Engineer: The target is the plasmid stabilization system protein from Methanomicrobiales.

Target sequence: MKPFDIVIIPPAERDLARLDPPSAQRIQKALADLAHEENPYRFLKRLEGNHTPPFFSLRVGKYRAILKIHNERLIIIVIEVGPRRTVYRTF

Starting antibody Fv, numbered sequentially along each chain: VH: QVQLVQSGAEVKKPGASVKLSCKASGYTSTFSYNHWVRQAPGQSLEWLGWITIYTGRIQYSQKFQDRVTITRDTSARTSYMELSSLRSGDTAVYFCARLGFIPLSGSADYWGKGTLVTVSS VL: DIQMTQSPDSLAVSLGERATINCKSSQSLHDDDSNVDLLAWYQQKPGQPPKVLIYWGSRRASGVPDRFSASGSGTDFTLTISSLQAADVAVYYCHQSRTNSSTFGQGTKVEIK

Predicted complex (target, then binder):
Amino acid sequence: MKPFDIVIIPPAERDLARLDPPSAQRIQKALADLAHEENPYRFLKRLEGNHTPPFFSLRVGKYRAILKIHNERLIIIVIEVGPRRTVYRTF
Amino acid sequence: QVQLVQSGAEVKKPGASVKLSCKASGYTSTFSYNHWVRQAPGQSLEWLGWITIYTGRIQYSQKFQDRVTITRDTSARTSYMELSSLRSGDTAVYFCARLGFIPLSGSADYWGKGTLVTVSS
Amino acid sequence: DIQMTQSPDSLAVSLGERATINCKSSQSLHDDDSNVDLLAWYQQKPGQPPKVLIYWGSRRASGVPDRFSASGSGTDFTLTISSLQAADVAVYYCHQSRTNSSTFGQGTKVEIK
Repeated sequence: MKPFDIVIIPPAERDLARLDPPSAQRIQKALADLAHEENPYRFLKRLEGNHTPPFFSLRVGKYRAILKIHNERLIIIVIEVGPRRTVYRTF
Repeated sequence: QVQLVQSGAEVKKPGASVKLSCKASGYTSTFSYNHWVRQAPGQSLEWLGWITIYTGRIQYSQKFQDRVTITRDTSARTSYMELSSLRSGDTAVYFCARLGFIPLSGSADYWGKGTLVTVSS
Repeated sequence: DIQMTQSPDSLAVSLGERATINCKSSQSLHDDDSNVDLLAWYQQKPGQPPKVLIYWGSRRASGVPDRFSASGSGTDFTLTISSLQAADVAVYYCHQSRTNSSTFGQGTKVEIK
């Protein structure tokens, strides 16, 4: 079984660097688990918008990771705290 | 490839201070805490503290908090560690390290080669 | 700060035999939300900086041979080298990142018998 590659782009890197070490590890563990899933979409909520490919969110406790899936990669765009947004502008 | 380049060896007298630097070369985009860790000859690793280069958050070891100051220069991708009121027991190799909490897809921790600080009369 | 205690302080093992290193923490390193222990194992060869072998209690880092494995949970952890090779002569440290402060164990020196 080949896991997805994980790509963390600069905005998401900065978001993780703002967290305390245990919180950052919790989020990274959730991403690693997702990358090893046979069907990662089971754990994702599709976000509204006209993005190609579409954006998804993964909930991790009080945080959520906004990501897209492209060419067997999980591309992590931002890490957020609190209420989710359902529409994101193109990055 | 990412390298952590540390400043050169230092010889200091008791009571002086030393300021060491650690610059990321070739570093493009990984997140990590920039840690400072020392190792006296034949002894265990001792953690001194960490700083986040981008946001400037700091945590110090309780043992060293009165004598250690960690700073950063974000544009230079450089961390600095200053140890004051040196004594002979501070003779050690001082490492900087970019420790990721998760080596995603095999990303590794990055350690500098270390800087020897010798404290003698 | 969480105290990390390793045993033994040193260990002599014949080539091809099993080496076992124990680490005990003064507080649980378990994170309920991620269901892992926030413990890592480092290898330090003579004259070199440390290198991570295991993270999250039992996950091998990329490029680390299968002969390295780790087990345990909560406060008690074990690193095992199933068949010691000459390249495995090093000092091994456990390391916790469960809190904002980091701490290392005192280290275990592994030598060839």

Analyst: Every structure and binding outcome here is a computed prediction, with no measurement behind it.

Engineer: The first candidate combines H:F31I in CDR-H1 with L:T99I in CDR-L3. How does it fare?

Analyst: It is expected to be a weaker binder than the start, which remains the running best. H:F31 rests against target E13, L16 and Q28 and hydrogen-bonds to E13 through its backbone, while L:T99 only grazes target P21 and P22. The candidate cannot be placed reliably on the target, so its contacts offer no explanation.

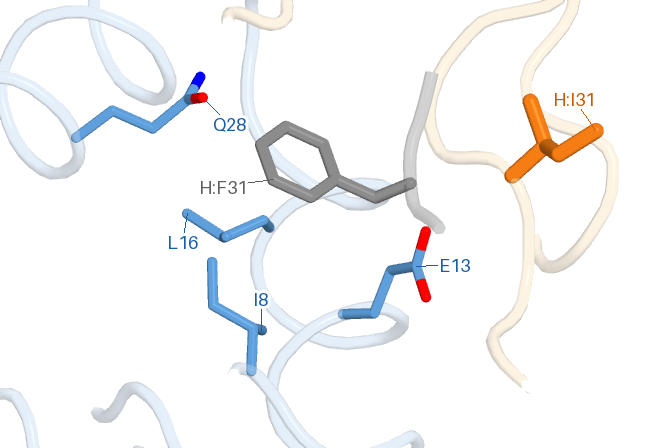
H:F31I near target I8, E13, L16 and Q28, with the old side chain gray, the new one orange and target residues blue. The close-ups each come from a single predicted structure, whose polar contacts are dashed; the description keeps to bonds found in a majority of the models.

Engineer: What about H:F31L with H:F101Y in CDR-H3?

Analyst: The pair is predicted to diminish binding and is dropped. Leucine removes the aromatic ring at H:31, and tyrosine adds a hydroxyl to a ring that lies against target Q25. The new pose is again uncertain. H:31 may prefer a ring, though neither replacement comes alone.

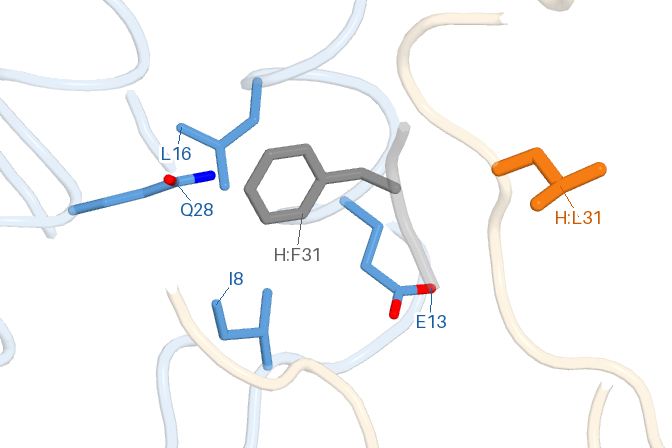
H:F31L beside target I8, E13, L16 and Q28.

Engineer: And L:L38F alone, in CDR-L1?

Analyst: This is a far better predicted binder and becomes the running best. Like the leucine, the phenylalanine sits against P22 and Q25 on a target helix, and its broader, flatter surface plausibly fits there more snugly. The gain comes despite losing the hydrogen bond from H:S105 to the target I6 backbone and the contact of L:N100 with target P21.

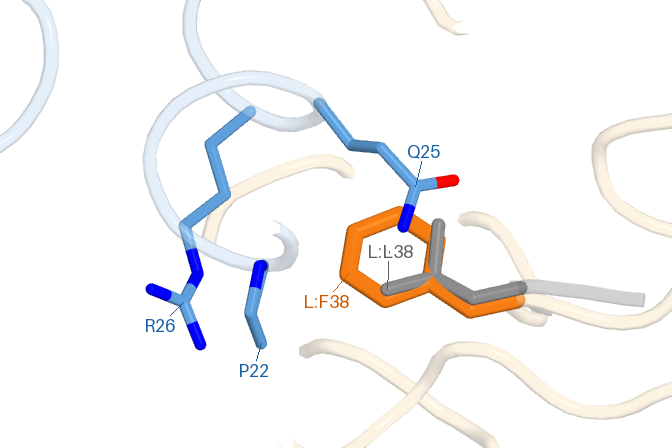
L:L38F with target P22, Q25 and R26.

Engineer: What do H:P103F and H:S105T do in CDR-H3?

Analyst: They are predicted to be tolerated, with no clear gain, so neither is kept. The proline has no consistent target contact, whereas the phenylalanine reaches target Q28. Neither serine nor threonine at H:105 engages the target steadily.

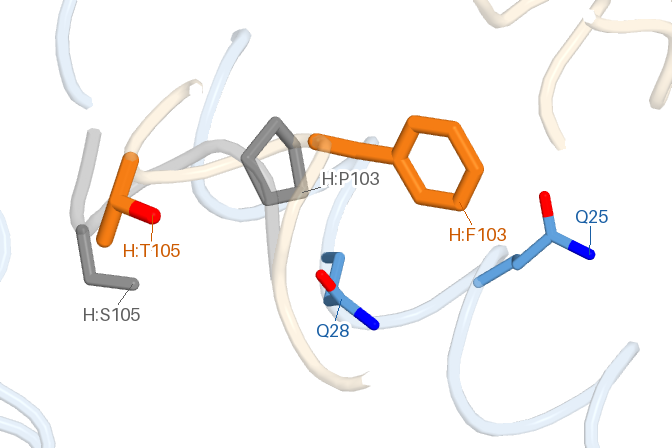
H:P103F and H:S105T near target Q25 and Q28.

Engineer: How about L:R59Q in CDR-L2 with L:T99F?

Analyst: That combination is predicted to be damaging, and the running best stands. Glutamine removes a positive charge near target K29, which might seem helpful, but makes no lasting contact itself. L:F99 merely brushes target P21 and P22, little more than threonine does. The backbone hydrogen bond from L:S34 to K29 also disappears, which may contribute.

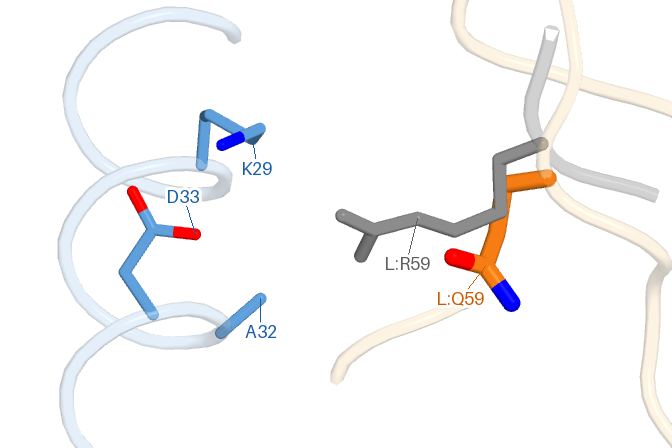
L:R59Q alongside target K29, A32 and D33.

Engineer: Suppose L:R59Q is paired with H:R57F in CDR-H2.

Analyst: The result is a poorer predicted binder and is set aside. H:R57 lies along target R18, hydrogen-bonds to its backbone and forms a salt bridge with target D20. Phenylalanine can supply neither polar interaction, and neither new residue holds a contact. H:L104 gains target Q28, but L:N100 leaves D20 and the L:S34 bond is lost again. Removing H:R57 looks costly, although L:R59Q may share the blame.

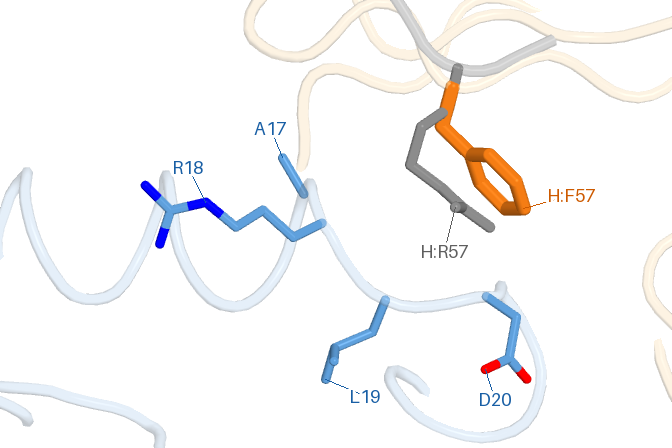
H:R57F with target A17, R18, L19 and D20.

Engineer: What does H:T52V, also in CDR-H2, do by itself?

Analyst: Predicted binding is about the same, so the running best keeps its threonine. Both of these similarly shaped side chains just skim target A17. H:F31 picks up target R14 and H:R57 bonds to the A17 backbone, without evident benefit.

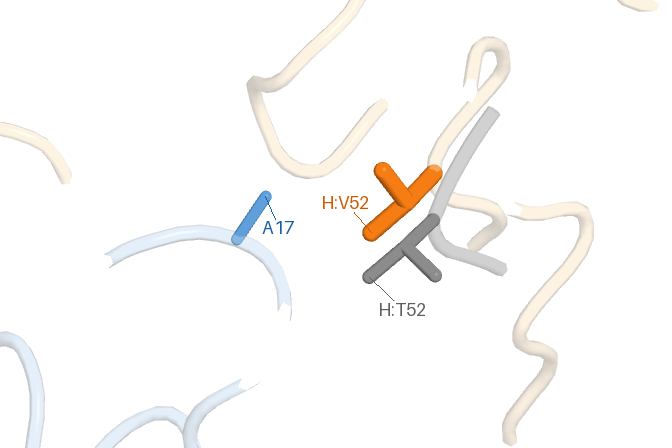
H:T52V next to target A17.

Engineer: And L:D33S in CDR-L1 with L:R98E in CDR-L3?

Analyst: This candidate is expected to be a much weaker binder and is discarded. L:D33 contacts target R26 and forms a salt bridge with it, which serine cannot do. L:R98 sits near that same arginine, so reversing its charge looks attractive on paper. With no trustworthy pose for the candidate, the cause of the drop stays open.

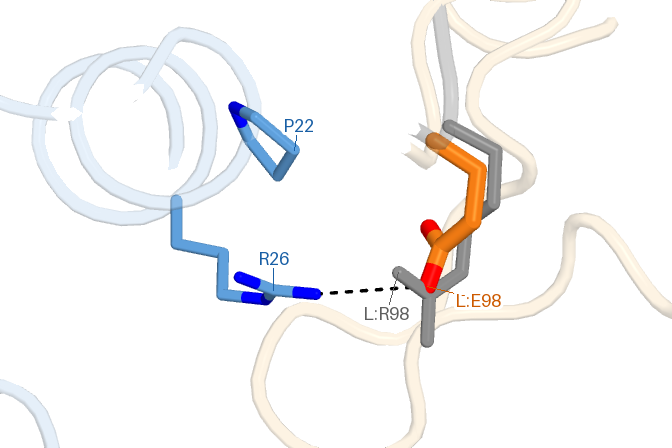
L:R98E near target P22 and R26.

Engineer: What happens with H:L104I in CDR-H3 and L:S34H in CDR-L1?

Analyst: Together they are predicted to diminish binding, so both are left out. H:L104 nestles against hydrophobic target I6, L31 and A32, while isoleucine, branched nearer the backbone, finds no stable contact. L:H34 keeps target R26 but loses serine's packing and backbone bond with target K29. Although L:N35 now bonds to K29 and L:F38 reaches R26, L:D33 loses its R26 salt bridge and L:S97 its backbone bond to target Q25. Either substitution could drive this rearrangement.

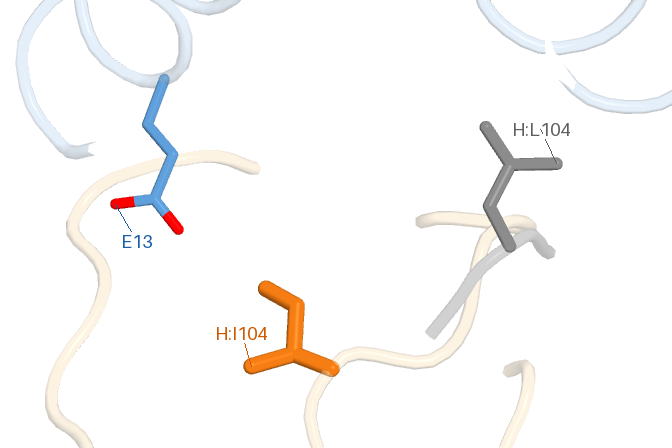
H:L104I near target E13, with the old binder overlaid on the new pose.

Engineer: How does H:T52V do alongside L:V36M in CDR-L1?

Analyst: The pair is predicted to boost binding, and both enter the running best. L:V36 touches only target K29, but the longer, flexible methionine spans Q25, R26 and K29 along the helix. H:V52 still only skims target A17 and is neutral alone, so methionine probably supplies the gain. Elsewhere, H:F31 and H:R57 engage A17 and L:F38 reaches R26, while L:D33 gives up its R26 contact and salt bridge, and L:S34 stops packing against K29.

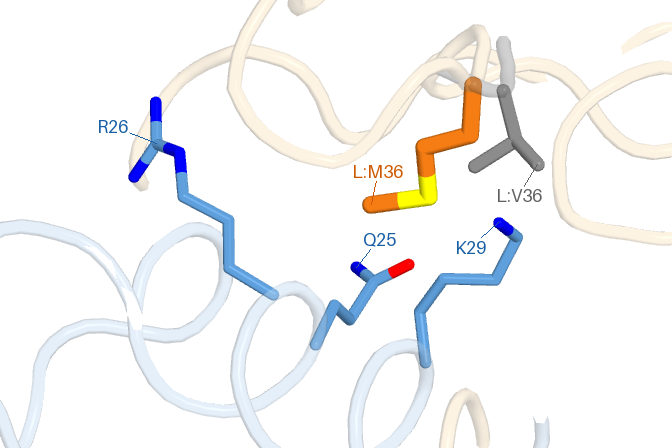
L:V36M with target Q25, R26 and K29.

Engineer: What about H:Y33F in CDR-H1 combined with H:P103F?

Analyst: This is predicted to be advantageous, and both are carried forward. H:F33 keeps the ring against target P21, giving up tyrosine's hydrogen bond to the target L19 backbone. Unlike proline, H:F103 covers target I6, I8, Q28 and A32, a largely hydrophobic patch where strand meets helix. H:F101 also gains target L16 and H:L104 gains target E13, while H:F31 leaves A17. Burying that patch may help, but H:P103F earlier reaches only Q28 and brings no gain with H:S105T, so neither substitution earns sole credit.

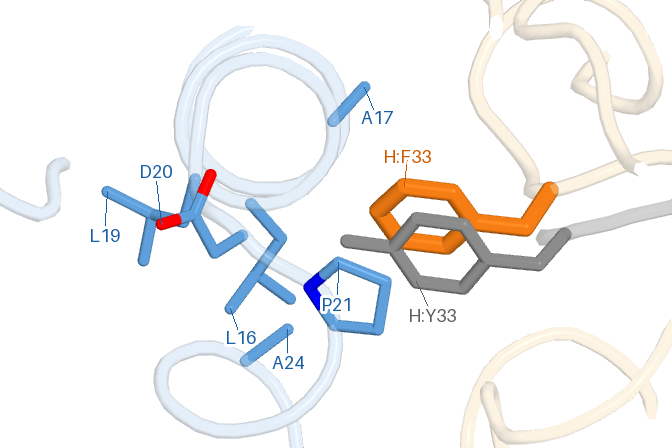
H:Y33F among target L16, A17, L19, D20, P21 and A24.

Engineer: And H:F103I with L:S97R in CDR-L3?

Analyst: That makes a poorer predicted binder, leaving the running best unchanged. Isoleucine retains target I6, I8 and Q28 and trades A32 for target L31. L:R97 leans on target Q25 without serine's hydrogen bond. Other shifts, including a new bond from H:S29 to target E13, apparently do not compensate. The missing ring, the missing bond or both could matter.

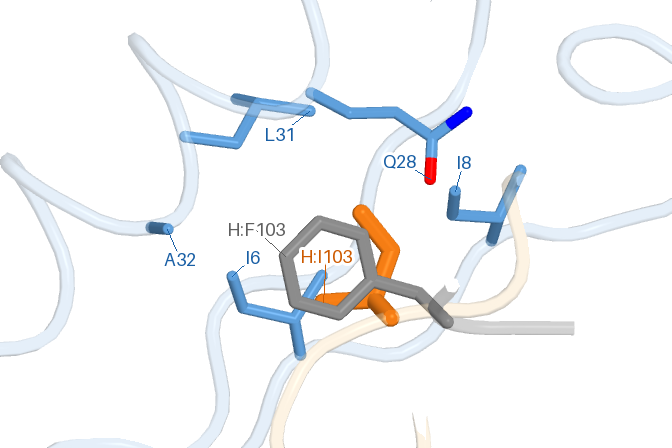
H:F103I with target I6, I8, Q28, L31 and A32.

Engineer: How do L:R59K and L:S97I compare with the running best?

Analyst: They are predicted to be damaging and are not adopted. Although close to target K29, L:R59 here forms a salt bridge with target D33, which the shorter lysine does not maintain. L:I97 touches target Q25 but lacks serine's hydrogen bond, and Q25 gains one from the H:G100 backbone. Both replacements of L:S97 are consistent with a preference for a small polar residue, though neither isolates it.

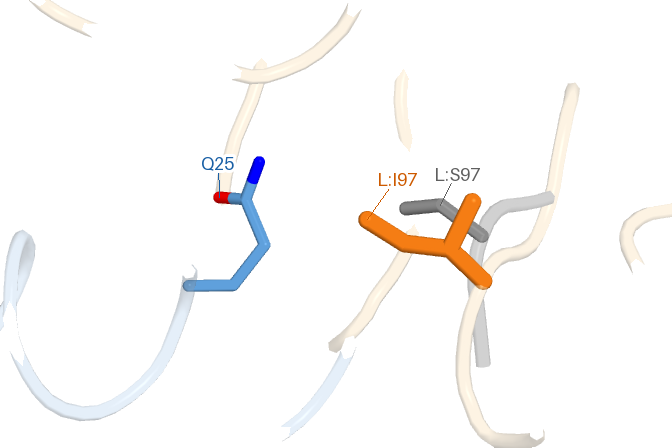
L:S97I beside target Q25.

Engineer: What does L:D31V do in CDR-L1?

Analyst: It is expected to give a weaker binder, so aspartate stays. Valine still lies against target R26 but cannot form the salt bridge. L:D33 regains its own bridge to R26 without rescuing the candidate, suggesting that the negative charge is better placed at L:31.

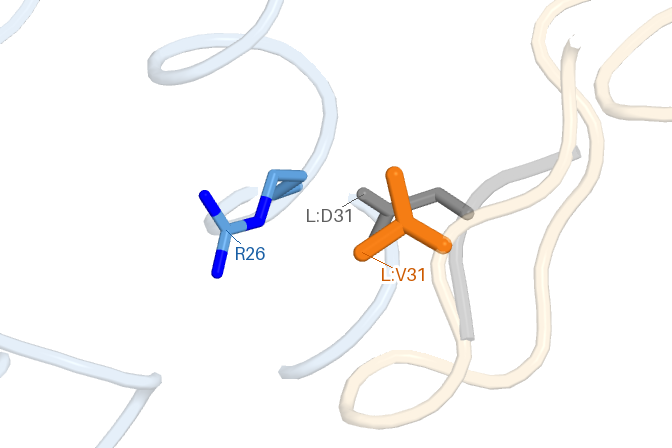
L:D31V next to target R26.

Engineer: And H:Y54E in CDR-H2?

Analyst: It is predicted to be tolerated but brings no improvement, and is not kept. Tyrosine rests against target R14. Glutamate might pair with that arginine, yet makes no persistent contact, while H:F101 gains target A17. The tyrosine's contact seems dispensable.

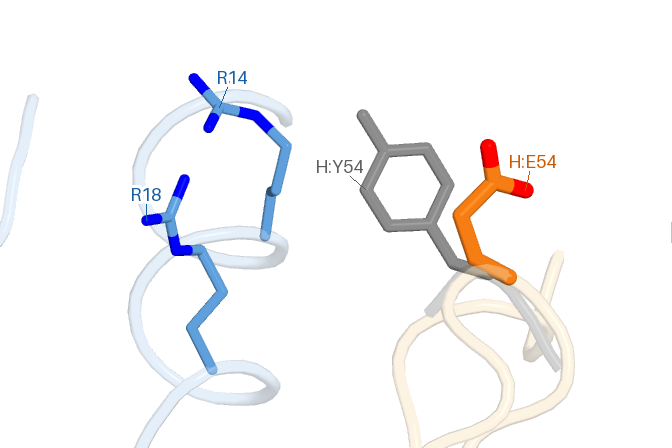
H:Y54E near target R14 and R18.

Engineer: Which design is best overall?

Analyst: The one carrying H:Y33F, H:T52V, H:P103F, L:V36M and L:L38F. It is a far better predicted binder than the start, with moderate confidence in its modelled interface.

Its sequence: VH: QVQLVQSGAEVKKPGASVKLSCKASGYTSTFSFNHWVRQAPGQSLEWLGWIVIYTGRIQYSQKFQDRVTITRDTSARTSYMELSSLRSGDTAVYFCARLGFIFLSGSADYWGKGTLVTVSS VL: DIQMTQSPDSLAVSLGERATINCKSSQSLHDDDSNMDFLAWYQQKPGQPPKVLIYWGSRRASGVPDRFSASGSGTDFTLTISSLQAADVAVYYCHQSRTNSSTFGQGTKVEIK

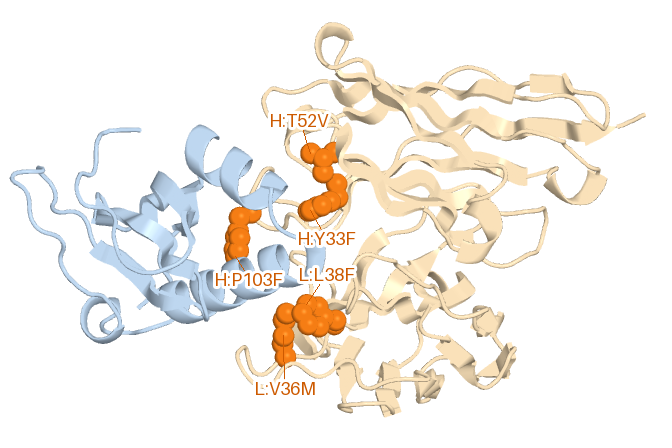
The whole final complex, with the target pale blue, the binder pale orange and side chains that differ from the start as orange spheres.

Engineer: What does this target want from a binder?

Analyst: The predictions most clearly favor larger hydrophobic side chains against the target helix from P22 to K29: phenylalanine at L:38 and probably methionine at L:36. They also favor aspartate at L:31 to pair with target R26.

Paired substitutions give less certain support for aromatic rings at H:31 near target E13, at H:33 on target P21, and at H:103 over target I6 and I8. The same caution applies to keeping leucine at H:104, serine at L:97 for target Q25, and arginines at H:57 and L:59 for target D20 and D33 respectively. H:52 and H:54 appear more forgiving.

The predictions argue against trading the salt bridge at L:31, or probably the hydrogen bond at L:97, for packing alone. They also discourage removing an arginine merely because a like charge is nearby, since every candidate that replaces L:R59 or L:R98, always alongside another substitution, is expected to bind more weakly.